# Tuning a minibinder against a DUF937 protein

The target is a DUF937 domain-containing protein from Acidithiobacillaceae, possibly a single domain of it.

Target sequence: MGLFDDVVSSGMAAFGADQGGFLGSAVRFLQSQPGGVSGTLQQLRDNGLGSVVDSWISNGQNQPISADQIESAIGSDRIQNIASTIGMDPQALTQGLSQALPGIIDRLTPGGEAPDAGGLDQALQSLKGLL

Starting binder sequence: SKEAKRKLLVVFRFLFSEYLKKGRPSLENYEKFAKEFLEYVKDNEEKRKLAKKLLKFYKRVLKEALKKGMSKEEFWKFFLKEFEKFVKVILN

Folding the sequences together gives this model.
């Protein structure tokens, strides 16, 4: 099985089913966070999810994250504020993040290492321009 | 349709990123990618036209990256700058 088939089976299922919904919401959330993508990843690391984040950045399989884990790490107040700003129900936002965030981070880090904060934000901004 | 173009552009970008992450940039791997990408869009003429433009774009930036001996991180940054220009042309 070639590399293309691996990406198609995992990435297209997540992305193709998530057209304009979860992916767009996750991008807007990440842009709304203080410190951007890097800040969001640091919040996850600070709340016990470092190995999960590292799995998304590394070349291996992505570990899942739940909506509850996102809410615990980010905080209910911040999620409610951002959800209000982008016009979403807070629970829909955390569910969308749980489904889209691993794939987004994986595809923002093709070097297998976290780029600096500017590089992550630039990659995210470029993706937003497609949505 | 602009929405169909946007979807294929995002798909292409995600595939490019994953291929870069899991493999080495090479013309041999480009040819494998190109064959599979054209098969993916075989049943839609509008998608095939855009896919051919995307593959020509990819080959151009890949050749430059190989010529300059870019690291994966350098290639990714170079790709993003060039892809933004390409997208502006495609979506206008």
């Amino acid at each position: 099985m070639g590399l293309f088939d691996d990406v198609v089976s995992s990435g297209m299922a997540a992305f193709g089913a998530d057209q304009g919904g979860f992916l767009g919401s996750a991008v807007r959330f990440l842009q709304s966070q203080p410190g951007g993508v890097s800040g969001t990843l640091q919040q996850l690391r600070d709340n016990g999810l470092g190995s999960v984040v590292d799995s998304w950045i590394s070349n291996g399989q992505n570990q899942p994250i739940s909506a509850d884990q996102i809410e615990s790490a980010i905080g209910s107040d911040r999620i409610q504020n951002i959800a209000s700003t982008i016009g979403m129900d807070p629970q829909a936002l955390t569910q969308g993040l749980s489904q889209a965030l691993p794939g987004i981070i994986d595809r923002l880090t093709p070097g297998g290492e976290a780029p600096d904060a500017g590089g992550l934000d630039q990659a995210l901004q470029s993706l937003k321009g497609l949505l | 349709s602009k929405e169909a173009k946007r979807k294929l552009l995002v798909v292409f970008r995600f595939l490019f990123s994953e291929y870069l992450k899991k493999g080495r940039p090479s013309l041999e791997n480009y040819e494998k990618f190109a064959k599979e990408f054209l098969e993916y869009v075989k049943d839609n003429e509008e998608k095939r036209k855009l896919a051919k433009k995307l593959l020509k774009f990819y080959k151009r930036v890949l050749k430059e990256a190989l010529k300059k001996g870019m690291s994966k991180e350098e290639f990714w940054k170079f790709f993003l700058k060039e892809f933004e220009k390409f997208v502006k042309v495609i979506l206008n």

The site is largely helical. It offers hydrophobic patches around target Phe4, Phe15 and Leu130, and a polar region where Asp106 and Arg107 lead into a loop containing Pro110. The 92-residue binder lays helix 1 across this surface, flanked by helices 2 and 4.

All structures here are predictions, and every outcome comes from comparing computed interfaces, not from measurement. Each candidate is made from the incumbent, the best design so far, and judged against it.

## Helix 1 and its neighbors

What follows from Lys5Ile, at a binder helix 1 position with no steady target contact?

Result: The candidate ranks better and becomes the incumbent. Ile5 makes no lasting contact either, although binder Phe33 now meets target Phe4. The effect may be indirect; the contacts give no clear explanation.

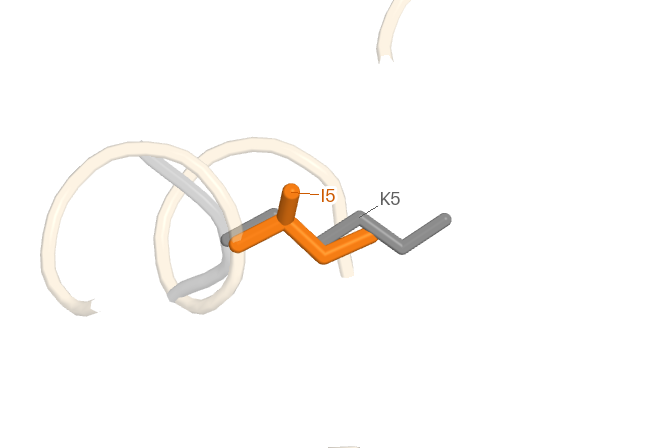
Lys5Ile has no target residue near enough to draw; close-ups show the old side chain in gray, the new in orange and target residues in blue. The close-ups each come from a single predicted structure, whose polar contacts are dashed; only those that persist from model to model count as bonds in the text.

Binder Leu9 rests against target Leu130, and binder Tyr19 against target Leu3 and Phe4. How do Leu9Tyr and Tyr19Met fare together?

Result: Predicted affinity falls sharply, and both are discarded. The binder can no longer be placed reliably. A bulkier residue 9 or the loss of the ring at 19 could be responsible.

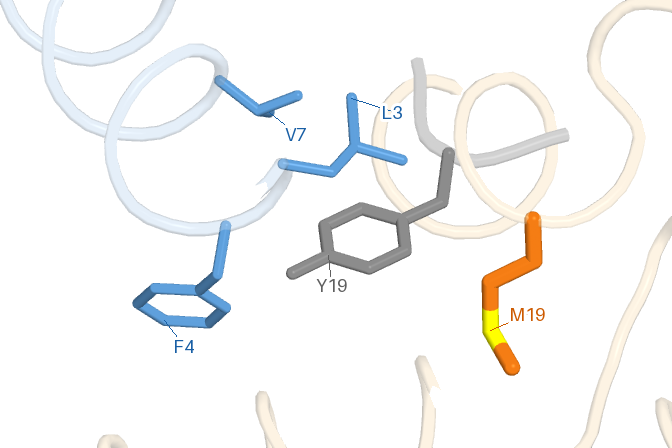
Tyr19Met, laid onto the earlier design's pose, is shown with target Leu3, Phe4 and Val7.

Binder Glu18 touches target Val7 and forms a salt bridge with Arg107, close to the like-charged Asp106. What if Glu18Trp is combined with Phe33Leu, which replaces a helix 2 contact with target Phe4?

Result: The pair ranks worse and is dropped. Its binding pose is uncertain. Removing the charge that pairs with Arg107 is a plausible cost, but shrinking Phe33 may also matter.

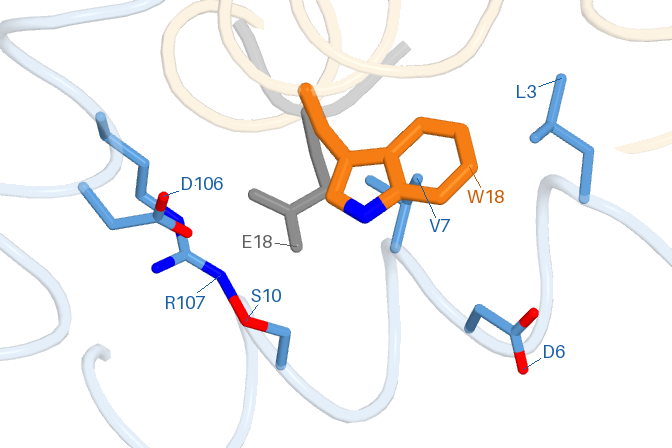
Glu18Trp is shown with target residues including Val7, Asp106 and Arg107.

Binder Arg13 hydrogen-bonds to target Ser126 and the Ala123 backbone, and lies against Ser126 and Leu127. What does Arg13Phe do?

Result: It is predicted to improve binding and is carried forward. Phe13 sits among target Leu108, Leu127 and Leu130, which suggests that this leucine cluster suits a nonpolar ring better than a charged hydrogen-bond donor. Among other shifts, binder Arg6 reaches target Leu131, while binder Phe33 leaves target Phe4.

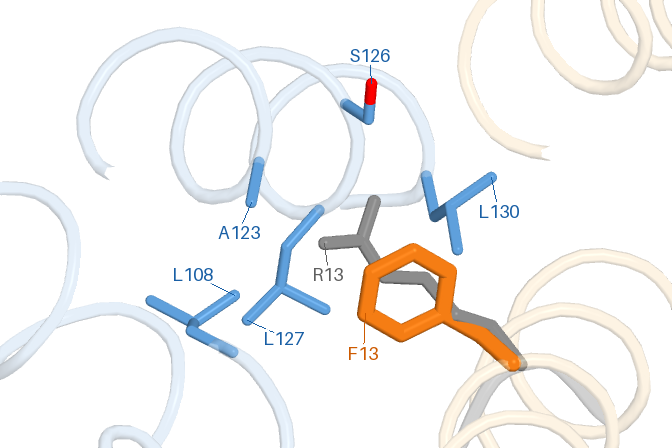
Arg13Phe appears among target Leu108, Ala123, Ser126, Leu127 and Leu130.

## The flanks at target Leu130 and Phe4

On binder helix 4, Phe83 leans on target Leu130. What is the effect of Phe83Ser?

Result: Predicted binding is greatly reduced, so Phe83 stays. No dependable pose emerges. Small, polar serine probably cannot cover Leu130 as the ring does, and it may also weaken the binder's own core.

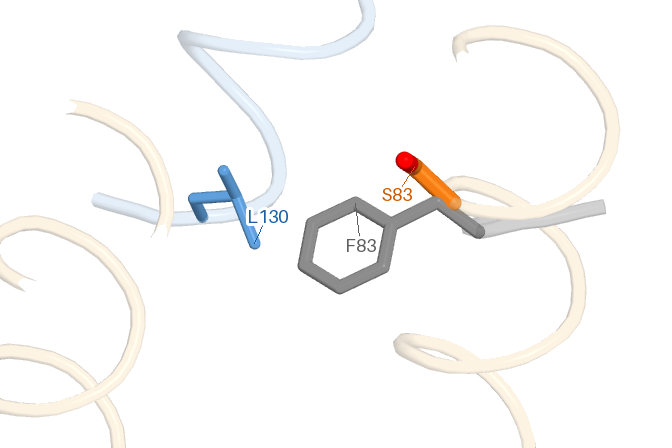
Phe83Ser is drawn beside target Leu130.

On binder helix 2, Phe37 meets target Phe4. How does Phe37Ala compare?

Result: It ranks far worse and is rejected. Ala37 still reaches Phe4, but a methyl group likely buries much less of it than a ring does. Farther away, binder Arg6 loses target Leu131, and binder Trp76 trades packing against target Leu108 for a hydrogen bond to its backbone.

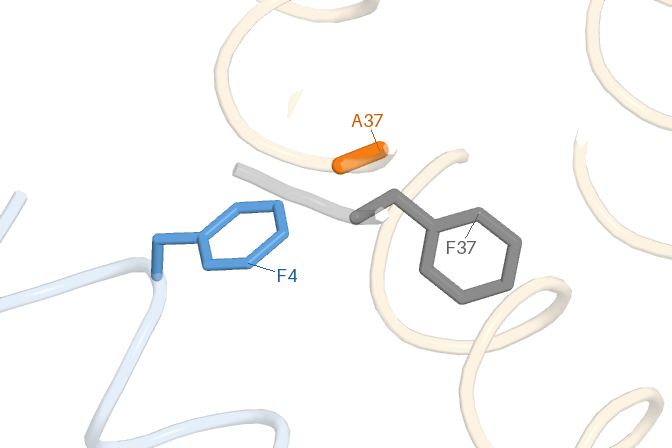
Phe37Ala is drawn beside target Phe4.

## The target's first helix and Pro110 loop

Binder Leu15 contacts target Phe4 and Val7, while binder Lys77, on helix 4, forms a salt bridge with target Asp116. What comes of Leu15Gly with Lys77Arg?

Result: Predicted binding is essentially unchanged, and the incumbent stands. Gly15 only grazes Phe4, and Arg77 keeps the salt bridge. Binder Val11 and Phe14 pick up target Phe4 and Val7, respectively, perhaps compensating for the missing leucine.

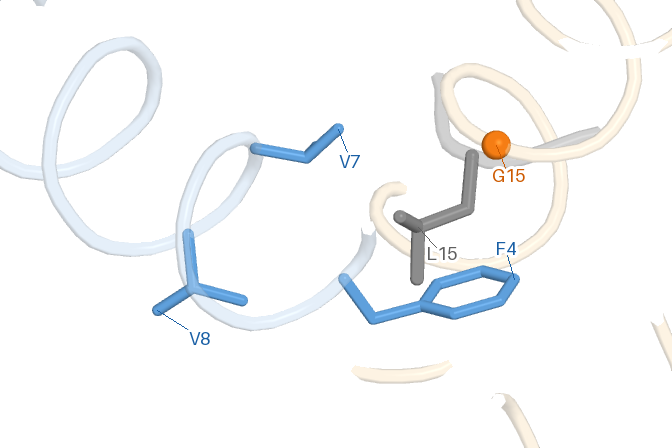
Leu15Gly is shown with target Phe4, Val7 and Val8.

What about Lys77His alone, replacing that same partner of target Asp116?

Result: The candidate ranks about the same and is not adopted. His77 gives up the salt bridge and merely brushes target Gly119 and Gln122, so the charge pair appears to contribute little.

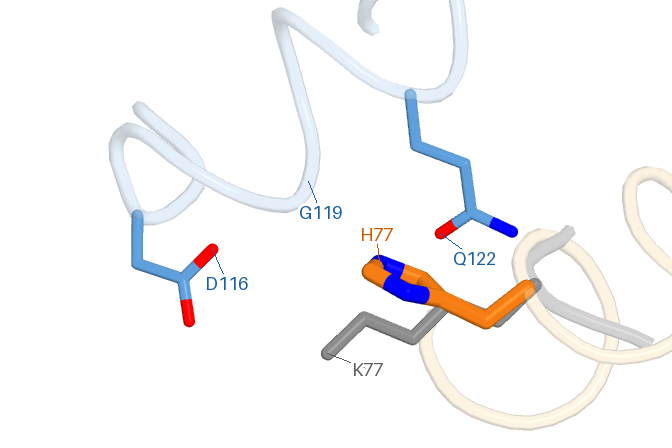
Lys77His is shown with target Asp116, Gly119 and Gln122.

Binder Tyr19 touches target Leu3 in the incumbent. What happens when Tyr19Phe removes its hydroxyl?

Result: Predicted affinity holds roughly steady, and Tyr19 is retained. Phe19 contacts target Leu3 and Phe4, and the hydroxyl seems dispensable beside these nonpolar residues.

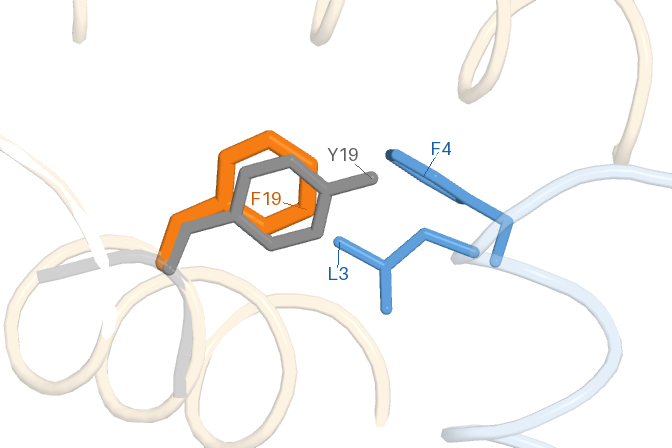
Tyr19Phe appears next to target Leu3 and Phe4.

Binder Leu20 lies against target Pro110, and binder Glu84, on helix 4, has no regular partner on the target. Where does Leu20Ile with Glu84Asp rank?

Result: It is about level with the incumbent, which stays. Ile20 still meets Pro110, Asp84 hydrogen-bonds to target Ser126, and binder Arg6 loses its packing with target Leu131. The mutations could each be neutral, or they could cancel.

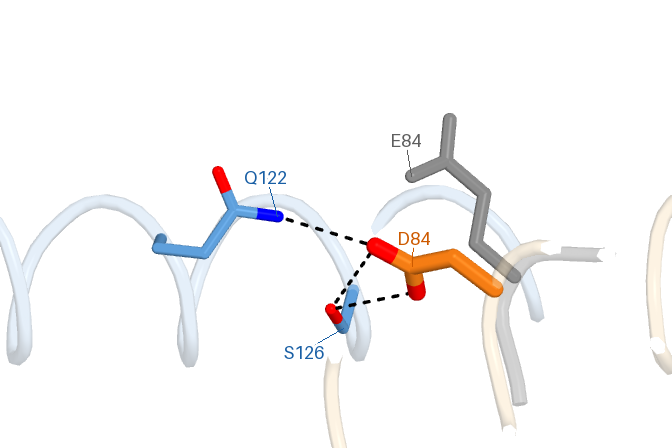
Glu84Asp is shown with target Gln122 and Ser126.

## Along the face of helix 1

Binder Glu3 makes no steady target contact, and binder Lys7 only skims target Phe15. What do Glu3Arg and Lys7Met do together?

Result: Predicted affinity rises, and both join the incumbent. Arg3 and Met7 each settle against Phe15, and Arg3 hydrogen-bonds to the backbone of target Ala17. Binder Phe33 also regains target Phe4. Methionine and arginine can both lie along aromatic rings, so better coverage of Phe15 is a likely reason, though neither mutation can be credited alone.

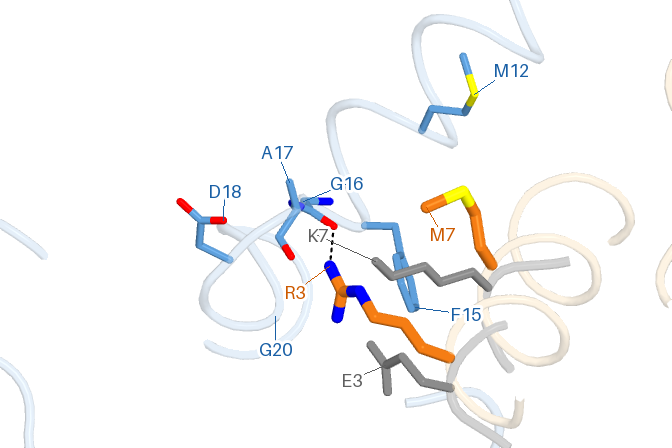
Glu3Arg and Lys7Met are shown with target residues including Met12, Phe15 and Ala17.

Binder Leu15 now touches target Phe4, Val7 and Val8. How does Leu15Tyr fare?

Result: This mutation is predicted to impair binding and is set aside. Tyr15 keeps Phe4 and Val7 but loses Val8. Since glycine is tolerated here alongside Lys77Arg, the trouble is more likely tyrosine's bulk or polar tip than the lost contact.

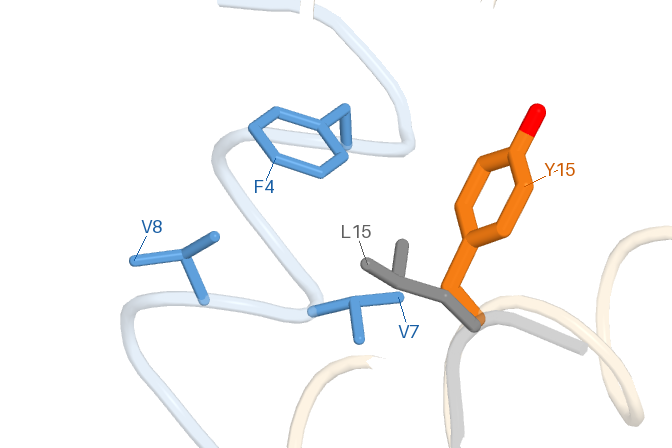
Leu15Tyr is drawn with target Phe4, Val7 and Val8.

Binder Phe14 sits against target Gly11, Arg107 and Leu127, and binder Val87, on helix 4, against target Leu130. What follows from Phe14Met with Val87Ile?

Result: The candidate ranks far worse, and neither is kept. Met14 retains Gly11 and Arg107 but touches target Leu23 in place of Leu127, while Ile87 stays on Leu130. Binder Arg6 loses target Leu131. Flexible methionine may fill the ring's space poorly, or the larger Ile87 may crowd its surroundings.

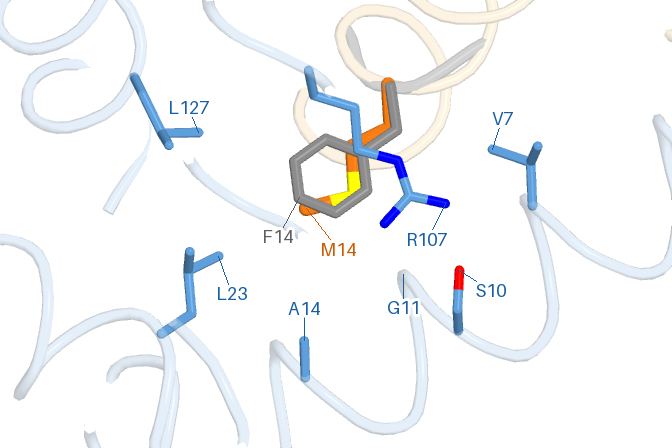
Phe14Met appears among target residues including Gly11, Leu23, Arg107 and Leu127.

Binder Glu18 touches target Leu3 and Val7 and pairs with Arg107 near Asp106, while binder Glu84 still lacks a steady contact. What if Glu18Asp and Glu84Asp shorten both acids?

Result: Predicted binding is improved, making this the incumbent. Asp18 keeps Val7 and the salt bridge, remains near Asp106, and lets go of Leu3, which binder Lys22 now touches. Asp84 nestles against target Ser126 and hydrogen-bonds to it and to Gln122. These new bonds may explain the gain, but neither mutation is tested alone.

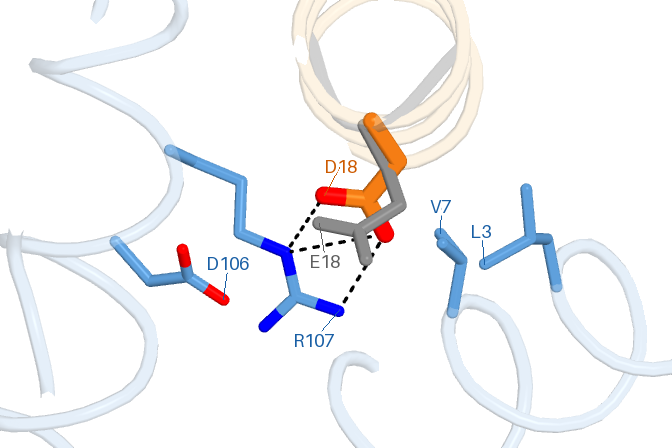
Glu18Asp is shown with target Leu3, Val7, Asp106 and Arg107.

## Helix 2 and the rim around target Pro110

Binder Leu38, on helix 2, has no consistent target contact. What does Leu38Arg change?

Result: Predicted affinity is about the same, so Leu38 remains. Arg38 does not engage the target either, which probably explains the indifference. Binder Lys21 loses its packing with target Thr109 at no evident cost.

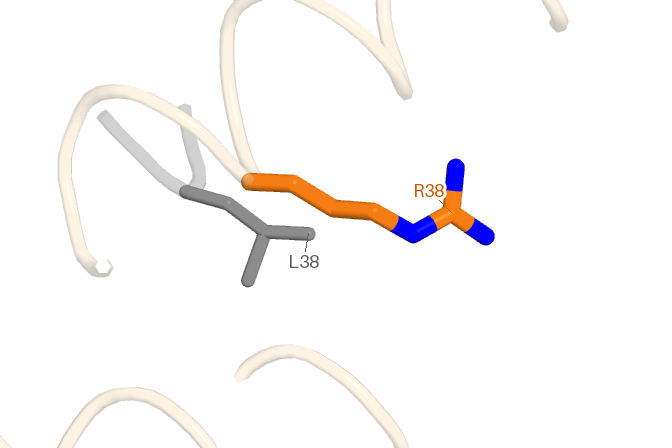
Leu38Arg is shown with no target residue close enough to draw.

Binder Leu20 rests on target Pro110, and binder Glu73, on helix 4, just reaches target Pro115. How do Leu20Ile and Glu73Asn do as a pair?

Result: They rank worse and are not retained. Ile20 stays on Pro110, Asn73 lightly touches target Gly111 and Glu113, and binder Trp76 loses target Leu108. Isoleucine branches closer to the backbone than leucine, which might disturb nearby packing.

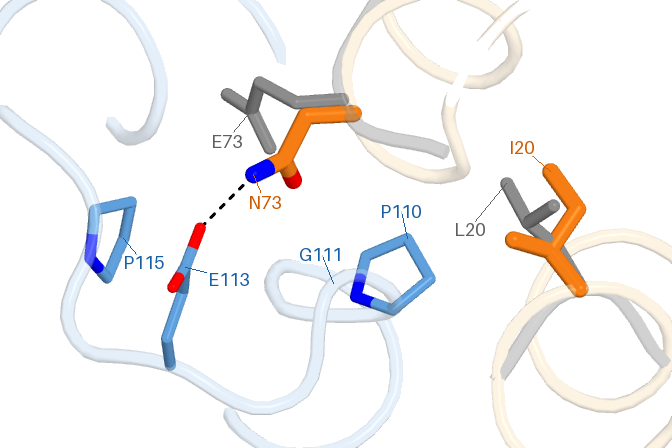
Leu20Ile and Glu73Asn are drawn with target Pro110, Gly111, Glu113 and Pro115.

What if Leu20Ile, at that Pro110 contact, comes with Lys77Arg, whose lysine now only grazes target Asp116?

Result: Predicted affinity falls, and the incumbent stands. Arg77 forms a salt bridge with Asp116 and Ile20 keeps Pro110, but binder Trp76 again parts from target Leu108. The shared Leu20Ile is the likelier cause.

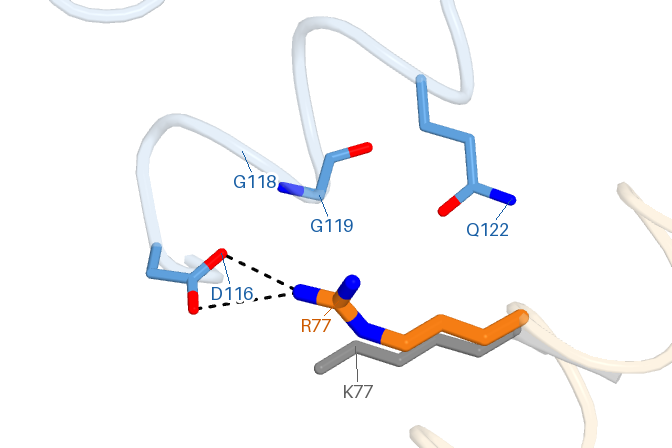
Lys77Arg is shown with target Asp116, Gly118, Gly119 and Gln122.

What does Glu73Asn do by itself, at the binder's faint contact with target Pro115?

Result: Predicted binding is practically unchanged, and the mutation is not taken up. Asn73 hydrogen-bonds to target Glu113, and binder Trp76 to the target Leu108 backbone, without apparent benefit. This points to Leu20Ile as the liability in the two preceding candidates. In its neutral pairing with Glu84Asp, a gain from Asp84 may have offset the cost.

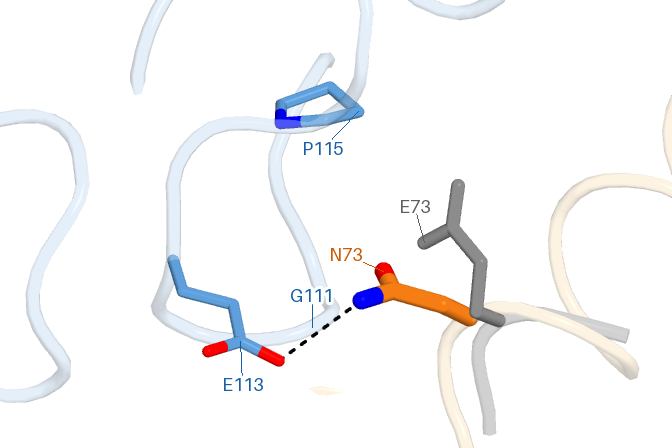
Glu73Asn is drawn with target Gly111, Glu113 and Pro115.

## The whole interface

The best design carries Glu3Arg, Lys5Ile, Lys7Met, Arg13Phe, Glu18Asp and Glu84Asp, and it ranks far better than the start, with a confidently predicted interface.

Final binder sequence: SKRAIRMLLVVFFFLFSDYLKKGRPSLENYEKFAKEFLEYVKDNEEKRKLAKKLLKFYKRVLKEALKKGMSKEEFWKFFLKEFDKFVKVILN

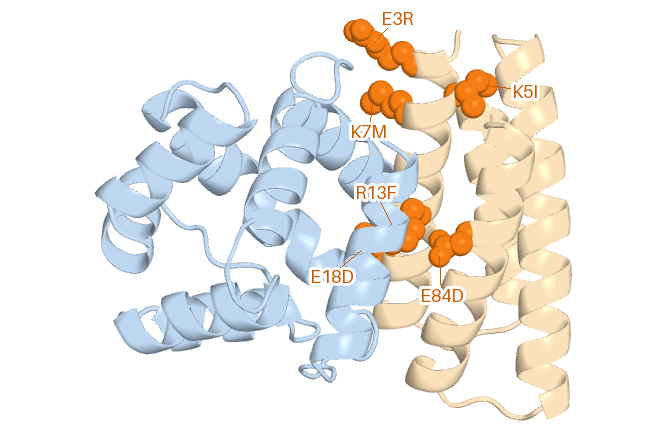
The whole final complex shows the target in pale blue, the binder in pale orange and side chains that differ from the start as orange spheres.

The predictions favor a broad hydrophobic face on helix 1. Binder Phe13 fills the target's Leu108, Leu127 and Leu130 cluster, binder Phe14 spans target Leu23, Arg107 and Leu127, and binder Met7 and Val10 cover target Phe15. Large nonpolar side chains are favored on the flanks too, with binder Phe37 against target Phe4 and binder Phe83 against target Leu130.

For polar contacts, the favored design uses short acids: binder Asp18 pairs with target Arg107, and binder Asp84 bonds to target Gln122 and Ser126. Binder Lys21, never mutated, pairs with target Asp106 and bonds to nearby backbone. Single mutations at binder positions 19, 38, 73 and 77 make little difference, even when they add a hydrogen bond or remove a salt bridge.

The predictions argue against small residues at binder positions 37 and 83, tyrosine at 15 and probably isoleucine at 20. They also disfavor Leu9Tyr with Tyr19Met, Glu18Trp with Phe33Leu, and Phe14Met with Val87Ile. Each of those pairs removes an aromatic ring from an existing contact, though the blame within a pair remains unresolved.